The target is an SRPBCC domain-containing protein from Actinomycetes.

Target sequence: MNPSASIDIDAPLDQVWAIMLDTERYGEWNPFVERAETAQPAAVGNPIVLHVVWANGSRTRSPERITALEGPTTDASGTTTARMSYVYEGLPSRLGLVRGVRHQALTQRPGGPTSYETVEEFRGPLVRLAGPGRVADGFRRHAEGLKRRAEERSPGSSQPAG

Starting minibinder: SNMTVPQLEEDMNQLDNRILELFEIGDKKLKAYLYAKKYGSPSGKSLAQMIAEMTEVMREILKLIKEFFAAEAEKKAKQ

The two are predicted to dock like this:
């Protein structure tokens, strides 16, 4: 069960990445993760607590740990990638009842949009309790919010600072 | 029962929220137990009392998990 979402964003990858790293401002644009609590600067191995808002308006708290934080890197083809991952560390995970790892990846080919993809890799005997359908809905809302925020700052508008 | 599919889905979401909350309560009790085992109990509760409290939390979690899967089965039967 691997809920996922993807979206193309008409903005430079490095700008999208900066928005993703700015966890203190998530409440300004992210209808799914209204707050992300982590030490600044974000770093692999640090805890991160996600405050999740479901479609029906209910809220849950998700304790996680950052497992990957790989900034923009351009390969020989000119393709740039970046990624952020975190693993669920609530008591169900420590009891071996569920493992959830969220991956978020950005990809931009020369001349193309920034592709944002996110997926949760779920496993364990209680995976169905995670509610993969409502997680997929949340990921879609997250992706759409990221797109809107990134495109407010992108080409076709004046750039007030250099 | 006479619940609609959307009502069953809402019940399942509320059960999931409560199950997560109970896991957080259980985690706090586990941390308190581990601290007391290493350093002594600041509250005066015995280790046996702390284990009993954690056991009650786990019993409630299992009850709600059963209710979640019962609601899921009823929803599938109605779809």
């Amino acid at each position: 069960m691997n809920p996922s979402a993807s979206i193309d964003i008409d903005a430079p990858l490095d700008q999208v990445w900066a928005i993703m790293l700015d966890t203190e401002r998530y409440g300004e644009w992210n209808p799914f993760v209204e707050r992300a609590e982590t030490a600044q600067p974000a770093a692999v191995g640090n805890p991160i607590v996600l405050h999740v808002v479901w479609a029906n308006g209910s809220r849950t708290r998700s304790p996680e740990r950052i497992t990957a934080l790989e900034g923009p890197t351009t390969d020989a083809s000119g393709t740039t990638t970046a990624r952020m991952s975190y693993v669920y560390e609530g008591l169900p995970s420590r009891l071996g009842l569920v493992r959830g790892v969220r991956h978020q990846a950005l990809t931009q080919r020369p001349g193309g949009p920034t592709s944002y993809e996110t997926v949760e890799e779920f496993r364990g005997p209680l995976v169905r309790l995670a509610g993969p359908g409502r997680v997929a809905d949340g990921f879609r809302r997250h992706a759409e919010g990221l797109k809107r925020r990134a495109e407010e700052r992108s080409p076709g508008s004046s750039q007030p600072a250099g | 029962s006479n619940m609609t599919v959307p009502q069953l889905e809402e019940d399942m979401n509320q059960l999931d929220n409560r199950i997560l909350e109970l896991f957080e309560i259980g985690d706090k009790k586990l941390k308190a137990y581990l601290y007391a085992k290493k350093y002594g109990s600041p509250s005066g509760k015995s280790l046996a009392q702390m284990i009993a409290e954690m056991t009650e939390v786990m019993r409630e979690i299992l009850k709600l998990i059963k209710e979640f899967f019962a609601a899921e089965a009823e929803k599938k039967a109605k779809q």

All structures and binding changes here are computational predictions, not measurements.

## Step 1: E24D

Q: Glu24, on the binder's first helix, forms a salt bridge with target Arg61. What happens when E24D shortens it but keeps the charge?

A: The swap is computed to be strongly unfavorable, and the starting design remains the current lead. No reliable binding arrangement is predicted. Aspartate, one carbon shorter, may be unable to reach Arg61.

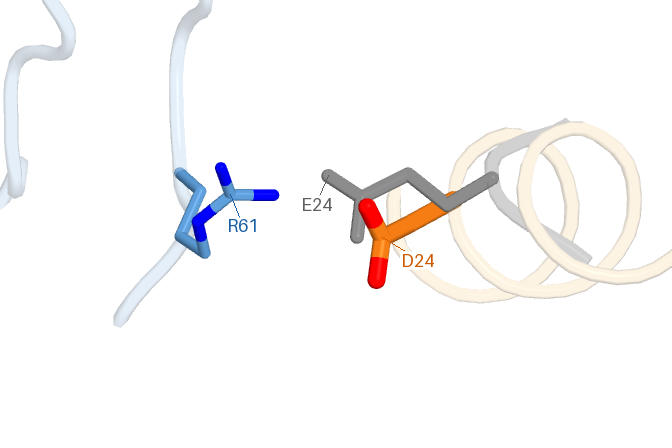
E24D beside target Arg61, with the old side chain in gray, the new one in orange and the target in blue. Each close-up shows one of several predicted models, with close polar atoms joined by dashes; the description keeps to bonds found in a majority of the models.

## Step 2: G26L

Q: Binder Gly26, also on the first helix, only grazes target Leu91. What does adding a side chain with G26L do?

A: It is computed to be strongly favorable, and this variant becomes the current lead. Leu26 rests against Leu91. The gain may come from that hydrophobic contact, from replacing a flexible glycine within a helix, or from both.

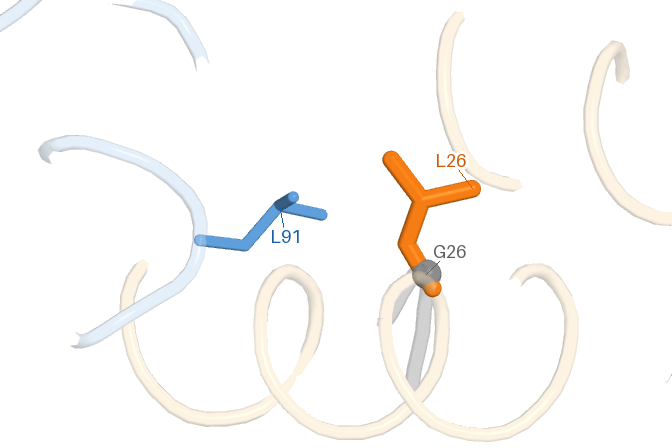
G26L beside target Leu91.

## Step 3: N17V

Q: Asn17, on the binder's first helix, hydrogen-bonds to target Ser58 and Arg134 and lies against Thr60. How does the nonpolar swap N17V fare?

A: The result is computed to be about neutral, so the current lead keeps Asn17. Valine sits against target Trp54 and Ser58, and this packing may offset the lost hydrogen bonds.

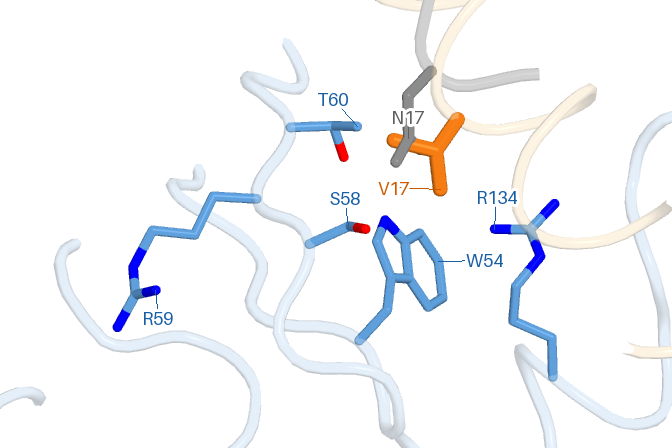
N17V with target Trp54, Ser58, Thr60 and Arg134.

## Step 4: I65W

Q: On the binder's second helix, Ile65 touches target Leu129. What follows from enlarging it with I65W?

A: Tryptophan here is computed to be highly unfavorable and is dropped. The binder can no longer be placed with confidence, possibly because the large indole ring does not fit the space isoleucine occupies.

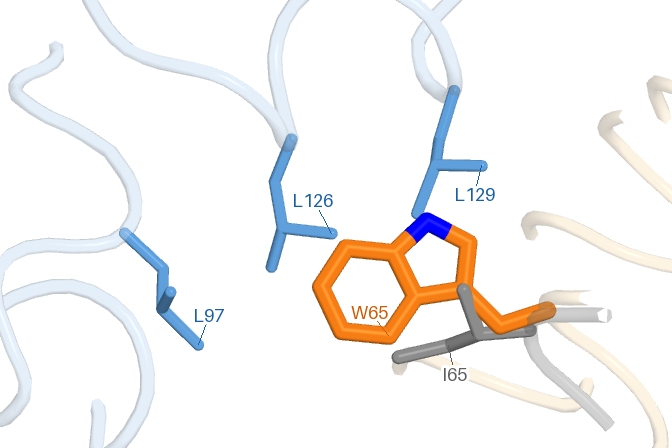
I65W with target Leu97, Leu126 and Leu129.

## Step 5: E72W

Q: Farther along that helix, binder Glu72 lies against target Arg128 and forms a salt bridge with it. What is the effect of E72W?

A: Computed binding is about unchanged, and Glu72 stays. Tryptophan loses the salt bridge but still contacts Arg128. Aromatic rings pair well with arginine, which may compensate.

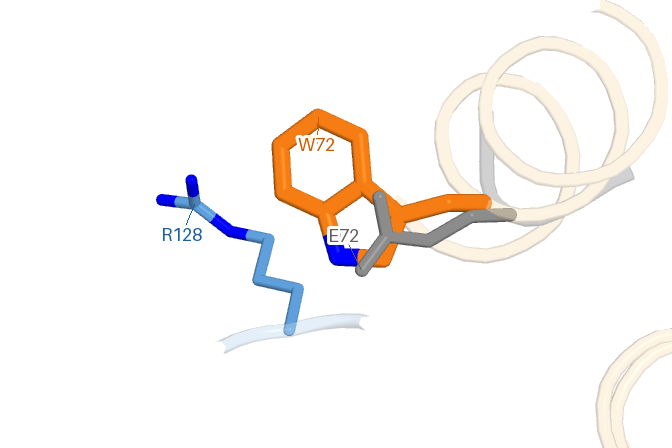
E72W beside target Arg128.

## Step 6: D27I

Q: Asp27, on the binder's first helix, touches target Leu91 and forms a salt bridge with Arg94. How does the hydrophobic swap D27I compare?

A: It is computed to be very unfavorable, so the current lead retains Asp27. The prediction yields no dependable complex. Losing the charge partner of Arg94 is a plausible cause, especially with the binder's positive Lys31 close to that arginine.

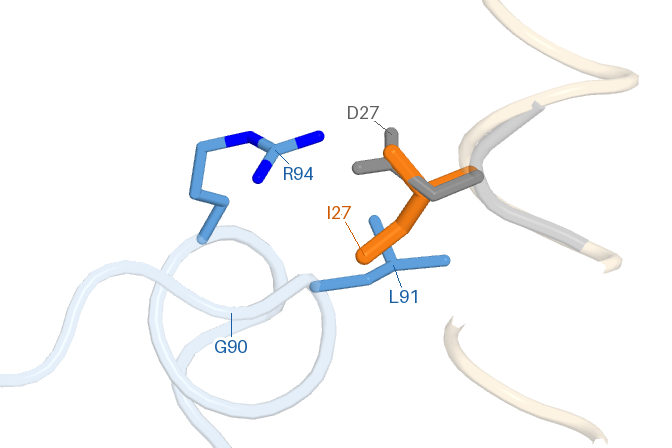
D27I overlaid on the current lead's pose, with target Gly90, Leu91 and Arg94.

## Step 7: N13W

Q: Binder Asn13, on the first helix, rests against target Arg134. What does an aromatic ring do here, in N13W?

A: This swap is computed to be strongly unfavorable and is left behind. Trp13 finds no consistent partner, and the binder shifts. Its Asn17 and Leu20 lose contact with target Thr60, while its Lys31 moves away from target Arg94. The ring's bulk may be incompatible with the original seating.

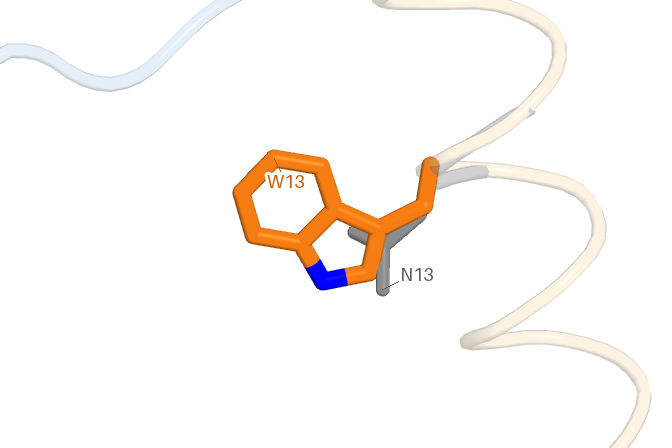
N13W with the old binder overlaid on the new pose and no target residue near enough to draw.

## Step 8: F23Y

Q: In the starting design, first-helix Phe23 nestles against target Leu91, Pro92 and Leu97. What happens when F23Y adds a hydroxyl to this ring in the current lead?

A: The addition is computed to be highly unfavorable, and Phe23 is kept. No trustworthy placement emerges. A likely explanation is the cost of burying a polar group in a hydrophobic patch.

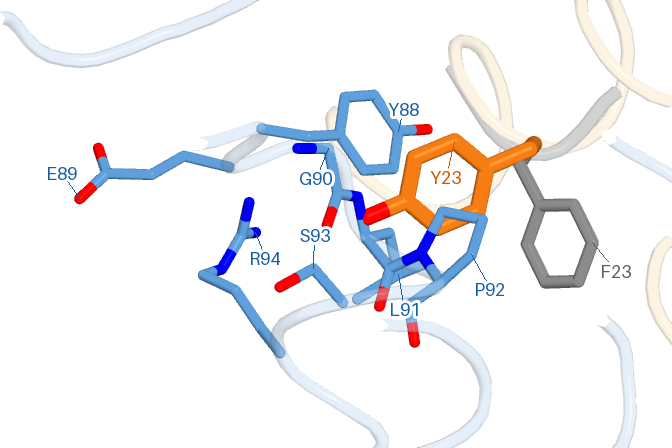
F23Y overlaid on the current lead's pose, with target residues including Tyr88, Leu91, Pro92 and Arg94.

## Step 9: N17D

Q: Binder Asn17 contacts target Ser58, Thr60 and Arg134. How does N17D, similar in shape but negatively charged, perform?

A: Aspartate is computed to be strongly unfavorable, leaving the current lead as it is. The binder's position becomes uncertain, so contacts cannot explain the result. Since valine is tolerated, the trouble is more likely a partly buried charge than lost hydrogen bonds.

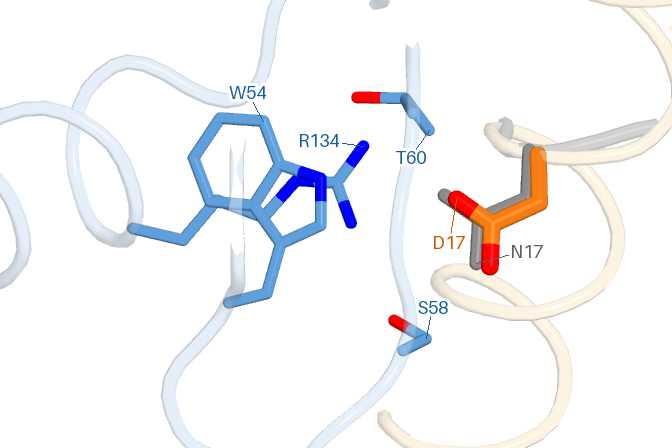
N17D overlaid on the current lead's pose, with target Trp54, Ser58, Thr60 and Arg134.

## Step 10: L20F

Q: Leu20, on the binder's first helix, leans on target Thr60. What comes of making it aromatic with L20F?

A: The swap is computed to be favorable and joins G26L in the current lead. Phe20 contacts target Tyr88, Pro92 and Leu129 instead of Thr60. The ring appears to reach a hydrophobic pocket that leucine leaves unfilled.

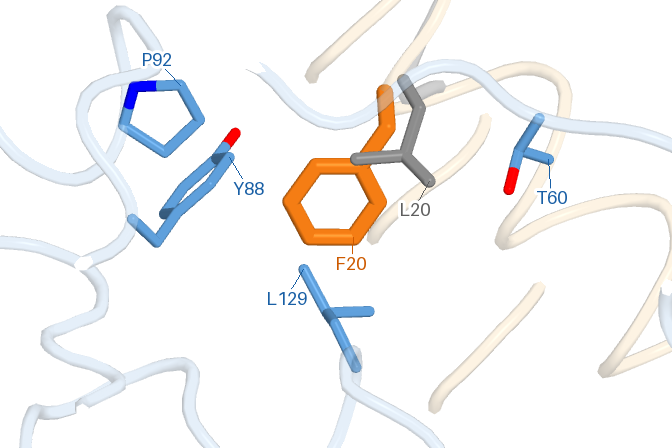
L20F with target Thr60, Tyr88, Pro92 and Leu129.

## Step 11: D11L

Q: Binder Asp11, on the first helix, has no lasting contact with the target. What does D11L change?

A: Its effect is computed to be roughly neutral, and it is not carried forward. Leu11 also lacks a steady partner, probably because it lies outside the interface. Binder Asp16 gains a contact with target Leu129, without evident benefit.

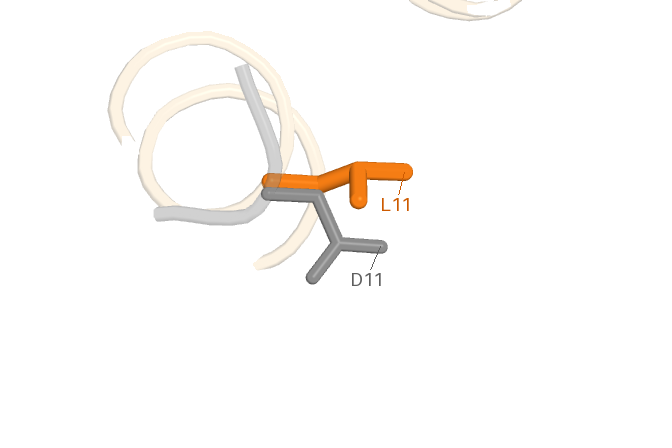
D11L, with no target residue near enough to draw.

## Step 12: L26A

Q: Binder Leu26 sits against target Leu91. What happens when L26A trims it to a methyl group?

A: Predicted binding holds about level, and Leu26 stays. Alanine only brushes Leu91, much as glycine does. This suggests that G26L owes more to steadying the helix than to added packing, although the binder now also carries Phe20.

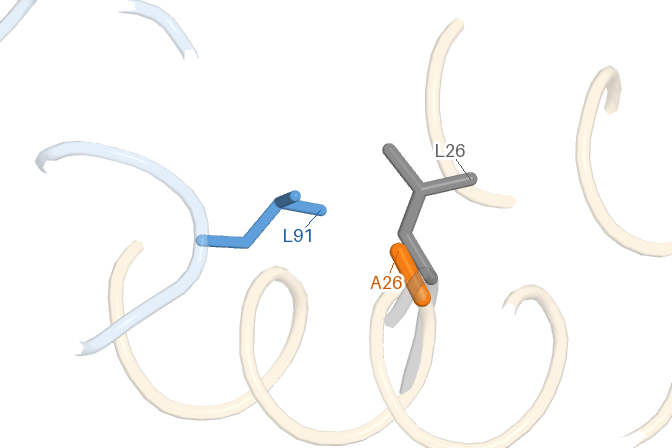
L26A beside target Leu91.

## Step 13: E24I

Q: In the current lead, Glu24 pairs with target Arg61 and also touches Pro63. How does the uncharged swap E24I fare?

A: Isoleucine is computed to be very unfavorable, so Glu24 remains. No convincing bound structure is predicted. Together with E24D, this suggests that pairing with Arg61 takes both the charge and the length of glutamate.

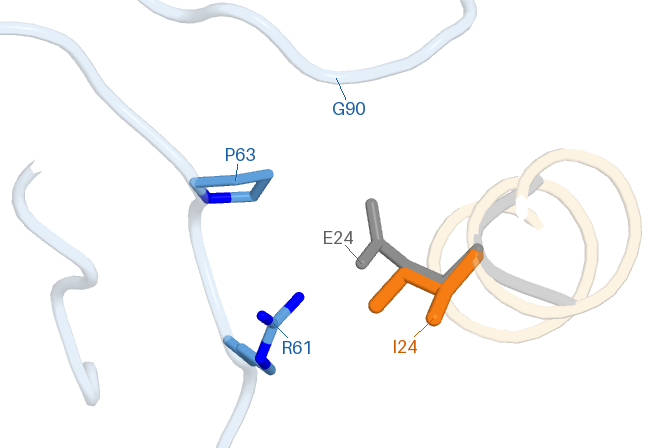
E24I overlaid on the current lead's pose, with target Arg61, Pro63 and Gly90.

## Step 14: D16G

Q: Asp16, on the binder's first helix, lies against target Arg134 in a salt bridge. What results when D16G removes the side chain?

A: The removal is computed to be favorable and enters the current lead. Gly16 makes only glancing contact with target Leu129, but binder Phe20 now also reaches target Val98 and Ala130. The freed space may let the ring settle deeper, outweighing the lost salt bridge and glycine's flexibility.

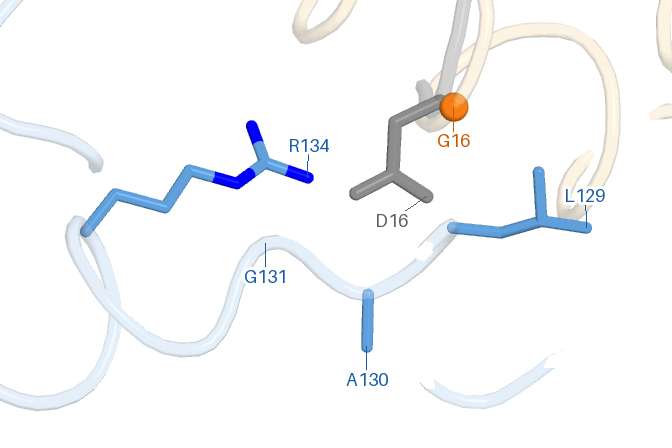
D16G with target Leu129, Ala130, Gly131 and Arg134.

## Step 15: N17M

Q: Binder Asn17 still hydrogen-bonds to target Ser58 and Arg134 and touches Thr60. What does the longer, nonpolar side chain of N17M do?

A: It is computed to be about neutral, and Asn17 is retained. Methionine lies against target Trp54, Thr60 and Arg134, while binder Asn13 trades its packing against Arg134 for a hydrogen bond. As with valine, the new contacts seem to balance those lost.

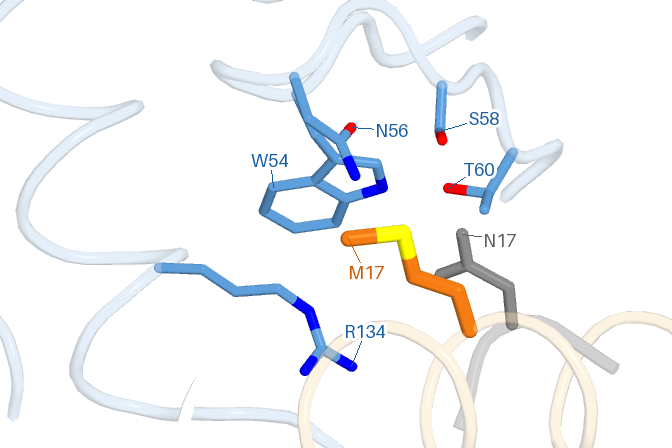
N17M with target Trp54, Asn56, Ser58, Thr60 and Arg134.

## What the predictions favor

The best design of the series carries D16G/L20F/G26L, a combination computed to be strongly favorable relative to the start.

Final sequence: SNMTVPQLEEDMNQLGNRIFELFEILDKKLKAYLYAKKYGSPSGKSLAQMIAEMTEVMREILKLIKEFFAAEAEKKAKQ

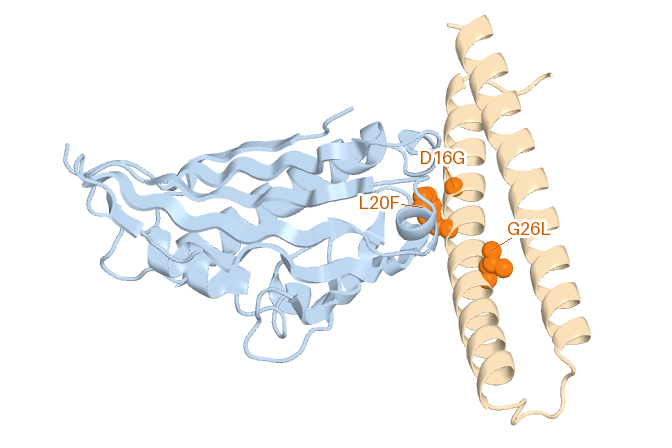
The final complex, with the target in pale blue, the binder in pale orange and D16G/L20F/G26L marked by orange spheres.

The binder's first helix carries most of the modelled interface. At its center, the predictions favor Phe20 against target Tyr88, Pro92, Val98, Leu129 and Ala130, and Phe23 against target Leu91 and Pro92. Beside these rings they favor two acids, Glu24 for target Arg61 and Asp27 for target Arg94. The second helix adds Phe68 and Phe69 against target Leu126, Arg128 and Leu129, though neither is varied here.

Glycine is preferred to aspartate at binder position 16, whereas position 26 appears to suit a helix former such as leucine or alanine. Position 17 accepts uncharged asparagine, valine or methionine, position 11 tolerates leucine, and position 72 tolerates tryptophan.

On the binder, the predictions argue against tryptophan at 13 or 65, aspartate at 17, a hydroxyl on Phe23, shortening Glu24, and replacing either Glu24 or Asp27 with isoleucine.